Scientist: The target is a DUF551 domain-containing protein, with this sequence: MSKYFSYDAIEADLYIHETEDEAKKSALDIAEDGYYLGPNWDGSFPEDQQDMIKNICYGIILGRIDLPCRPTSIEEDGEEAAEEFKYIVEPPVIVEHEQNNGWIKCSDRLPPVNEDGESCSVLLYGMETHDSYVNHQFIGYLMEGKFYCDAGYSPHQCYHVTHWQTLPSPPTE

The starting minibinder has 66 residues: SKLTKAEHYDPRFKAIMRRAKRKGVSDAVMSEMEGLYAAAQRSGDNGDAWEYYFERAEDVYEEALR

Backbone model:
Amino acid sequence: MSKYFSYDAIEADLYIHETEDEAKKSALDIAEDGYYLGPNWDGSFPEDQQDMIKNICYGIILGRIDLPCRPTSIEEDGEEAAEEFKYIVEPPVIVEHEQNNGWIKCSDRLPPVNEDGESCSVLLYGMETHDSYVNHQFIGYLMEGKFYCDAGYSPHQCYHVTHWQTLPSPPTE
Amino acid sequence: SKLTKAEHYDPRFKAIMRRAKRKGVSDAVMSEMEGLYAAAQRSGDNGDAWEYYFERAEDVYEEALR
Repeated sequence: MSKYFSYDAIEADLYIHETEDEAKKSALDIAEDGYYLGPNWDGSFPEDQQDMIKNICYGIILGRIDLPCRPTSIEEDGEEAAEEFKYIVEPPVIVEHEQNNGWIKCSDRLPPVNEDGESCSVLLYGMETHDSYVNHQFIGYLMEGKFYCDAGYSPHQCYHVTHWQTLPSPPTE
Repeated sequence: SKLTKAEHYDPRFKAIMRRAKRKGVSDAVMSEMEGLYAAAQRSGDNGDAWEYYFERAEDVYEEALR
């Protein structure tokens, strides 16, 4: 599950957030505080203060650094090191966050429905028919607690849907 | 247009208090800074008072981070 960050370039502080919107708001709040604290009494705004504000940012965390450790051993590290140290810190490694690509488990949350009990079209993942060999992605909707396929020769109730997500926004060009 | 000292320091005071809260200073430190802000506000247009109380709030904030 990906996390988000905001970076306060003025104070050199990193903040971790659960959502993009939280990170964006944090970066703007930090920047606004710098905007009011940076100018001199005479109204001048030092260029280095402006530059620090422009270095404030937010983003998604794709991965993190880990420092693995292992027990010291006579075989690998020698008798003297094994007596003196209980473990060895190894060189840093990258640990990438697991990406779910926006999929929502139906067991966690279903698509929102209107007053007629019907959802907008969404991207579904699962078995469209009982003779599907593998799970696949297809377009459909939720109606009265059941999933229906939107992309076929005729609408039909889907056999087994495990995940869904909203369709991407249309392109602007 | 030219700002008075009160007009200059009022938003700066709010900004440093928001920064202090974001940094996680104690409730006691926040209350002290808020008290200094209230004292500056009570001074009206007294620019020397605004400057004095703001500098005291900066000192409180910086000491809290040590």

Where does it sit?

Colleague: Mainly through its first helix, it covers an acidic patch formed by target E11, D13 and D33, and a more hydrophobic stretch around Y36, L37 and W41. All structures and binding effects described here are predictions, not measurements.

Scientist: What does R12→S, in that first helix, do?

Colleague: The modelled interaction gets much weaker. Arginine lies against target L37 and hydrogen-bonds to the backbone of L37 and P39. Serine is probably too short to reach them, and the variant has no reliable placement.

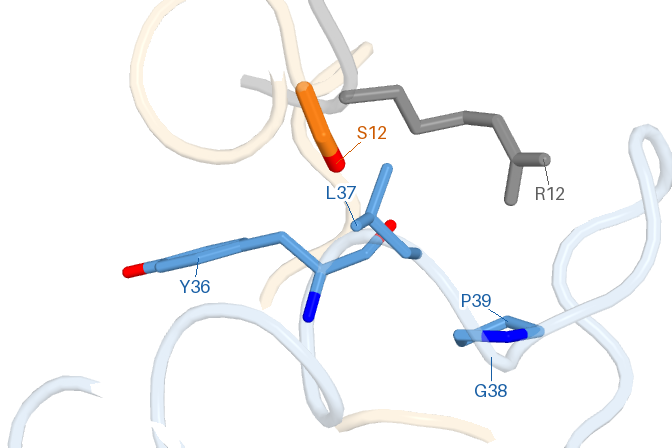
R12→S beside target Y36, L37 and P39, with the old side chain gray, the new one orange and target residues blue. These views use one predicted model apiece and draw its polar contacts as dashes; the text counts only contacts that most of the models share.

Scientist: And K5→R/A15→E/R19→G/R22→V, along the same helix?

Colleague: That is predicted to impair binding severely. Originally, binder K5 meets target W41, A15 meets D33 and L37, and R19 and R22 form salt bridges with E11 and D33, respectively. Removing two positive charges and adding a negative one plausibly suits this acidic surface poorly, but the new pose is uncertain and this round isolates no substitution.

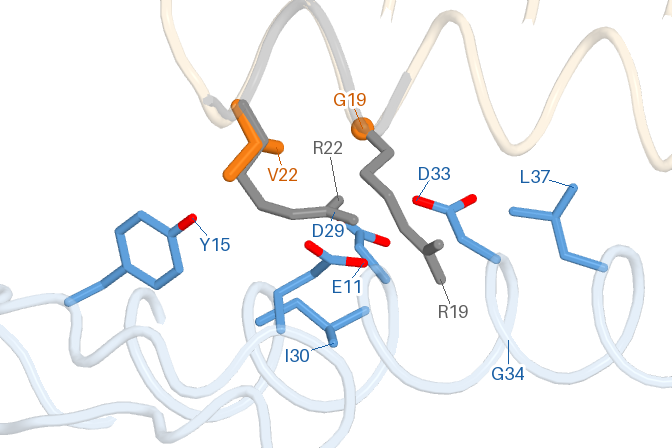
R22→V and R19→G, overlaid on the earlier pose, near target E11, Y15, I30 and D33.

Scientist: What about R22→V alone?

Colleague: It is predicted to be strongly deleterious by itself. Besides pairing with target D33, the arginine rests against target Y15 and I30. Valine has neither the charge nor the reach, which may be why no convincing complex emerges.

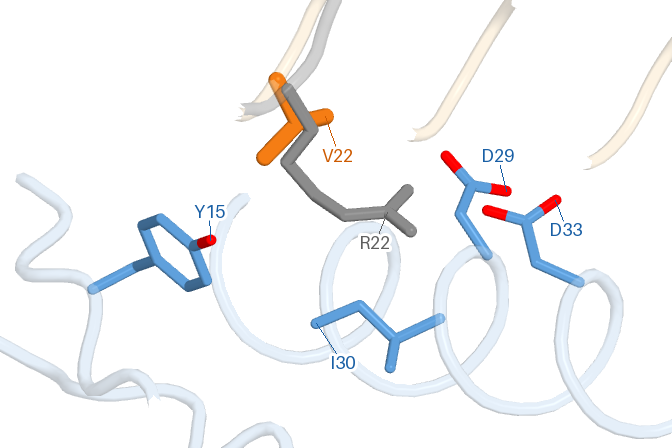
R22→V with target Y15, D29, I30 and D33.

Scientist: How does A15→K fare?

Colleague: Predicted binding falls sharply. The alanine's methyl group tucks against target D33 and L37. Lysine might seem a good partner for aspartate, but there is probably too little room, although the model cannot place this variant with confidence.

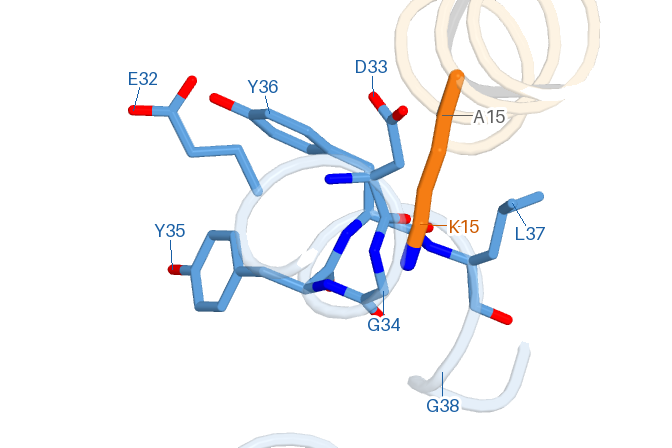
A15→K, overlaid on the earlier pose, near target D33, Y36 and L37.

Scientist: What happens with R12→H/A15→V/R19→D/Y61→F, spanning the first and third helices?

Colleague: The modelled interaction becomes far weaker, with no dependable pose. Histidine may miss the target backbone that R12 reaches, valine may crowd target L37, and aspartate could repel target E11. Binder Y61 only grazes E11 beforehand. Their separate effects cannot be untangled.

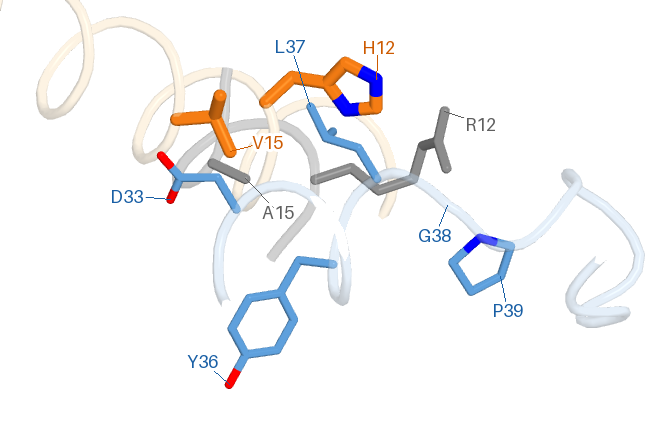
R12→H and A15→V beside target D33, Y36, L37 and P39.

Scientist: And L3→F, in the binder's opening loop?

Colleague: It is predicted to be neutral. Leucine and phenylalanine both just brush target W41, so the ring apparently adds little. The starting design remains the running best.

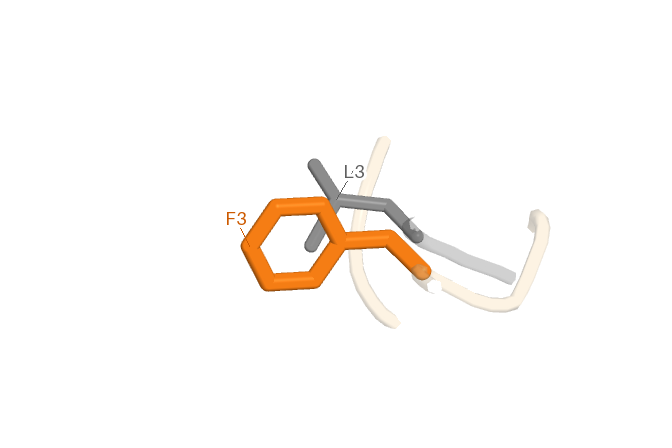
L3→F, with no target residue near enough to draw.

Scientist: What does A15→Y do?

Colleague: It is predicted to impair binding greatly, leaving no trustworthy pose. Tyrosine and lysine differ chemically but both dwarf alanine, which suggests that space beside target D33 and L37 is the constraint.

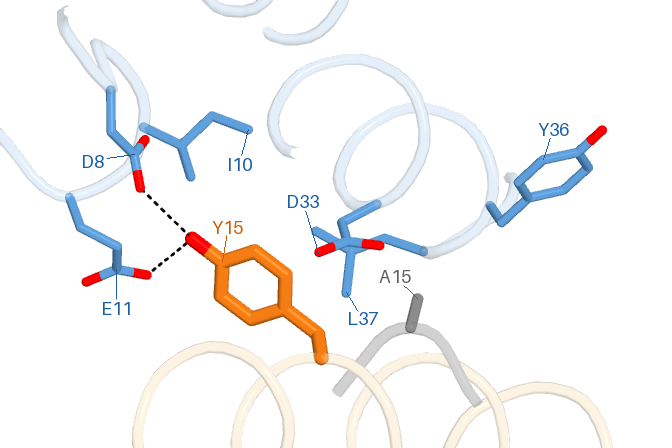
A15→Y among target I10, E11, D33, Y36 and L37.

Scientist: How about H8→L/A15→G/I16→V/R19→Q, all in the first helix?

Colleague: Binding is expected to be much weaker, and the new arrangement is uncertain. Binder H8 normally touches target W41, while A15 and I16 meet L37. Smaller side chains could loosen that packing, glycine can destabilize a helix, and glutamine cannot keep the salt bridge to target E11. Any of these might contribute.

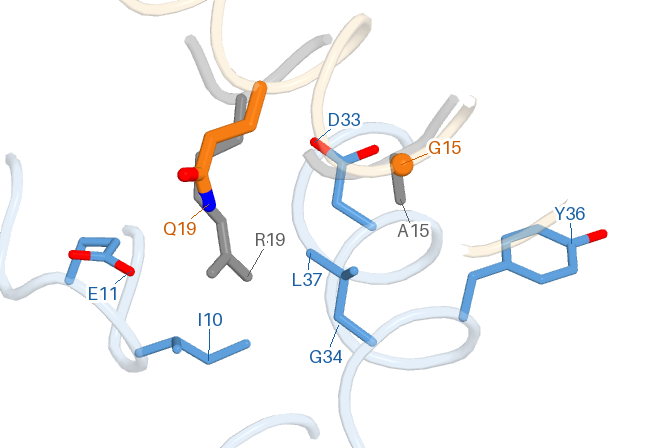
R19→Q and A15→G near target E11, D33 and L37.

Scientist: And K23→R, farther along that helix?

Colleague: Predicted binding hardly changes, so lysine stays. Both side chains form salt bridges with target E11 and D13, while the packing shifts from D13 to E11. Either positive residue seems to serve.

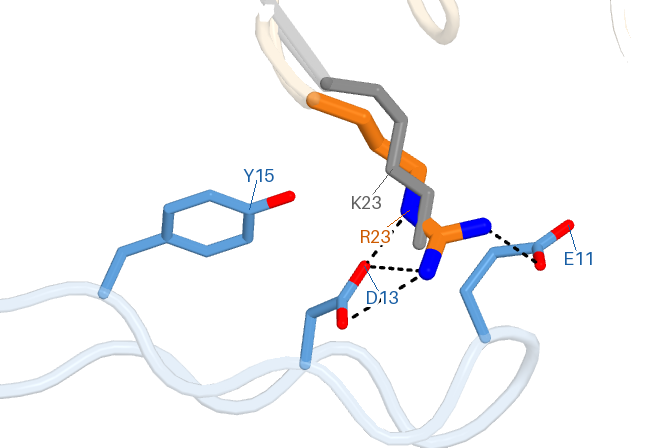
K23→R with target E11, D13 and Y15.

Scientist: What about V29→T, in the second helix?

Colleague: This is predicted to be neutral and is not kept. Neither valine nor the similarly sized, more polar threonine makes lasting contact with the target.

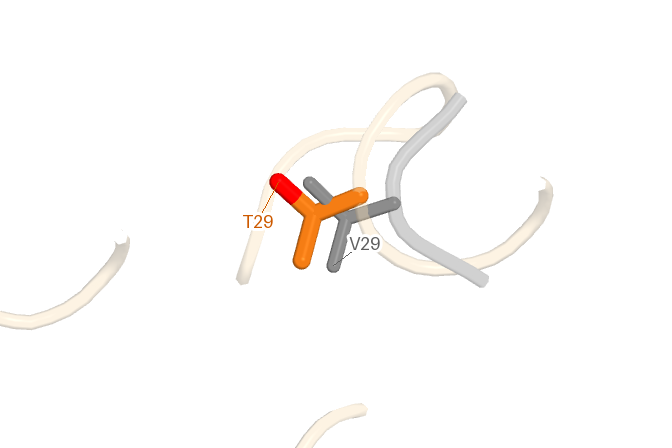
V29→T, with no target residue close enough to show.

Scientist: What comes of H8→F?

Colleague: The modelled interaction gets stronger. Histidine contacts target W41, whereas phenylalanine lies against both W41 and N40. Its larger, less polar ring probably covers this target loop better. This variant becomes the running best.

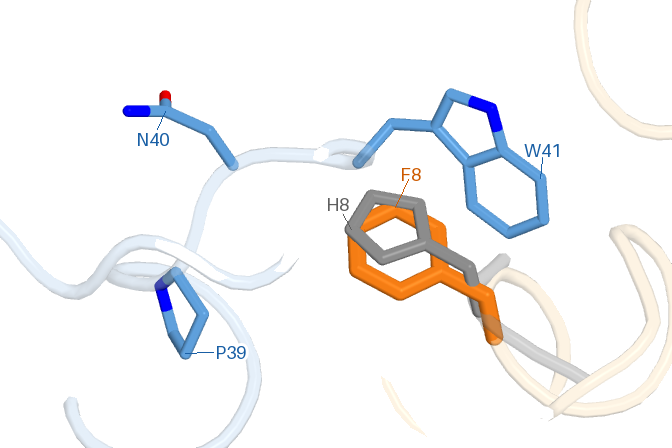
H8→F beside target P39, N40 and W41.

Scientist: On that background, what does K2→N/P11→L/R12→K/M17→L do?

Colleague: It is predicted to improve binding, and all four join the running best. Binder L11 rests on target Y36 as proline did. K12 preserves what arginine does in the preceding design, packing against target L37 and hydrogen-bonding to the backbone of Y36, L37 and P39. Binder positions 2, in the loop, and 17, in the first helix, have no stable target contact before or after.

Elsewhere, binder R19 gains packing against target L37, R22 a backbone hydrogen bond with Y15, and K23 a hydrogen bond to the backbone of E11. Replacing proline may let the helix settle better, but no single substitution can take the credit.

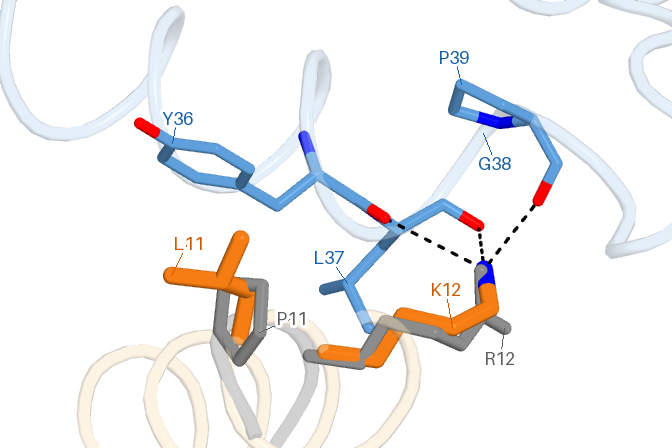
R12→K and P11→L with target Y36, L37, G38 and P39.

Scientist: How does Y9→I, in the first helix, compare?

Colleague: The modelled interaction is about the same, and tyrosine stays. Its glancing contact with target W41 disappears with isoleucine, so that contact probably matters little.

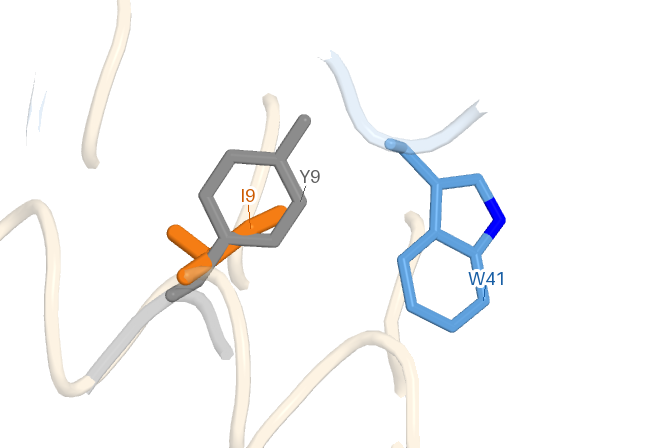
Y9→I near target W41.

Scientist: And L11→Y?

Colleague: No real change in binding is predicted. Both residues lie against target Y36, and an aromatic ring offers no evident advantage. The running best keeps leucine.

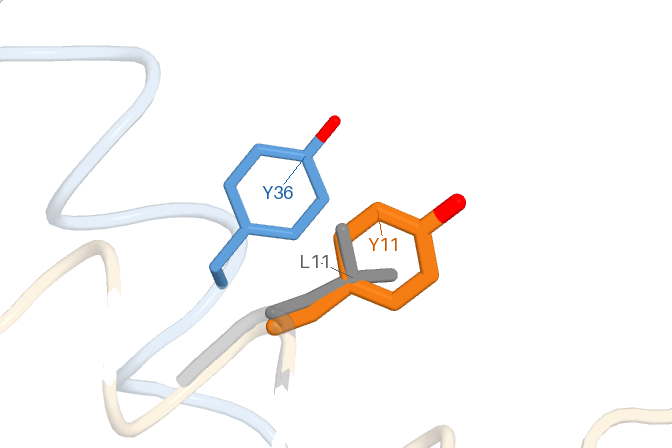
L11→Y beside target Y36.

Scientist: What about K5→L/A15→N/Y61→Q/L65→H, in the first and third helices?

Colleague: Together they are predicted to be strongly deleterious. Binder L5 still meets target W41, and N15 touches Y36 as well as D33 and L37. However, binder Y61 by now packs against target E11 and hydrogen-bonds to it, and glutamine loses both contacts. The light touch of binder L65 on E11 goes too.

Binder R18 gains a salt bridge to target E32 but stops packing against D33, R19 leaves L37, and R22 loses its backbone hydrogen bond with Y15. Asparagine may displace the helix, or the lost tyrosine may matter more; this round cannot tell.

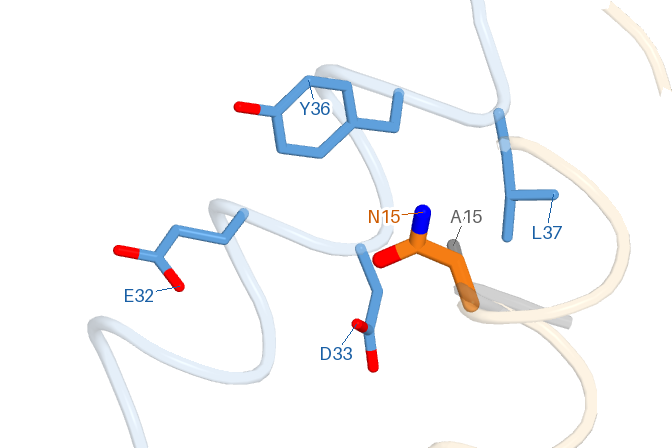
A15→N with target E32, D33, Y36 and L37.

Scientist: And K5→A/F8→L/K12→Y/R18→M, along the first helix?

Colleague: The modelled interaction gets far weaker, with no credible placement. Alanine and leucine offer less surface to target W41, tyrosine probably cannot reproduce lysine's hydrogen bonds to the target backbone, and methionine cannot form R18's salt bridge to target D33. The blame may be shared.

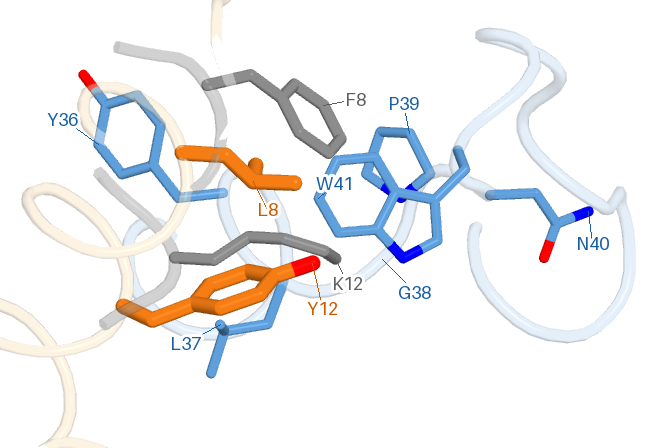
K12→Y and F8→L near target Y36, L37, P39, N40 and W41.

Scientist: Which design is best overall?

Colleague: The one carrying K2→N/H8→F/P11→L/R12→K/M17→L. Its interface is modelled with confidence, and it is predicted to bind far better than the start. Its sequence is: SNLTKAEFYDLKFKAILRRAKRKGVSDAVMSEMEGLYAAAQRSGDNGDAWEYYFERAEDVYEEALR

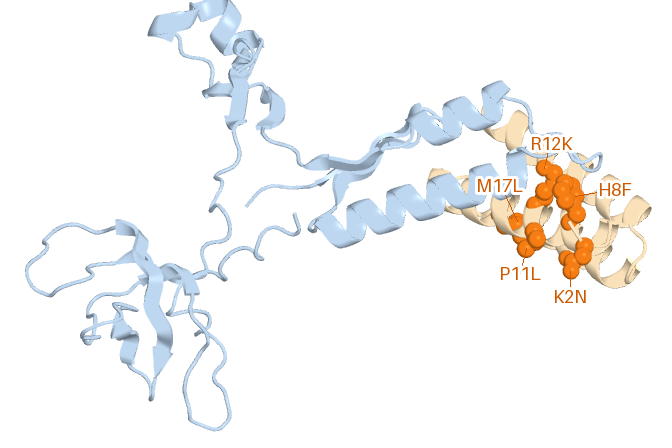
The whole final complex, with the target pale blue, the binder pale orange and side chains that differ from the start as orange spheres.

Scientist: So what does this target want from a binder?

Colleague: The predictions favor a helix with nonpolar packing at one end and positive charge at the other. Binder F8 covers target P39, N40 and W41, with K5 also against W41, and leucine or tyrosine at binder position 11 meets Y36. Position 12 favors a long, positive hydrogen-bond donor, lysine or arginine, for the target backbone around L37. Binder A15, I16 and F54 pack around that leucine, and position 15 seems to need something as small as alanine.

On the acidic patch, binder R18 and R22 pair with target D33, R19 with E11, and lysine or arginine at 23 with E11 and D13, while Y61 hydrogen-bonds to E11. The clearest predicted liabilities are bulk at binder position 15 and short, uncharged side chains at 12 or 22. Removing the charge at 18 or 19 also looks risky, though that evidence comes only from combined substitutions.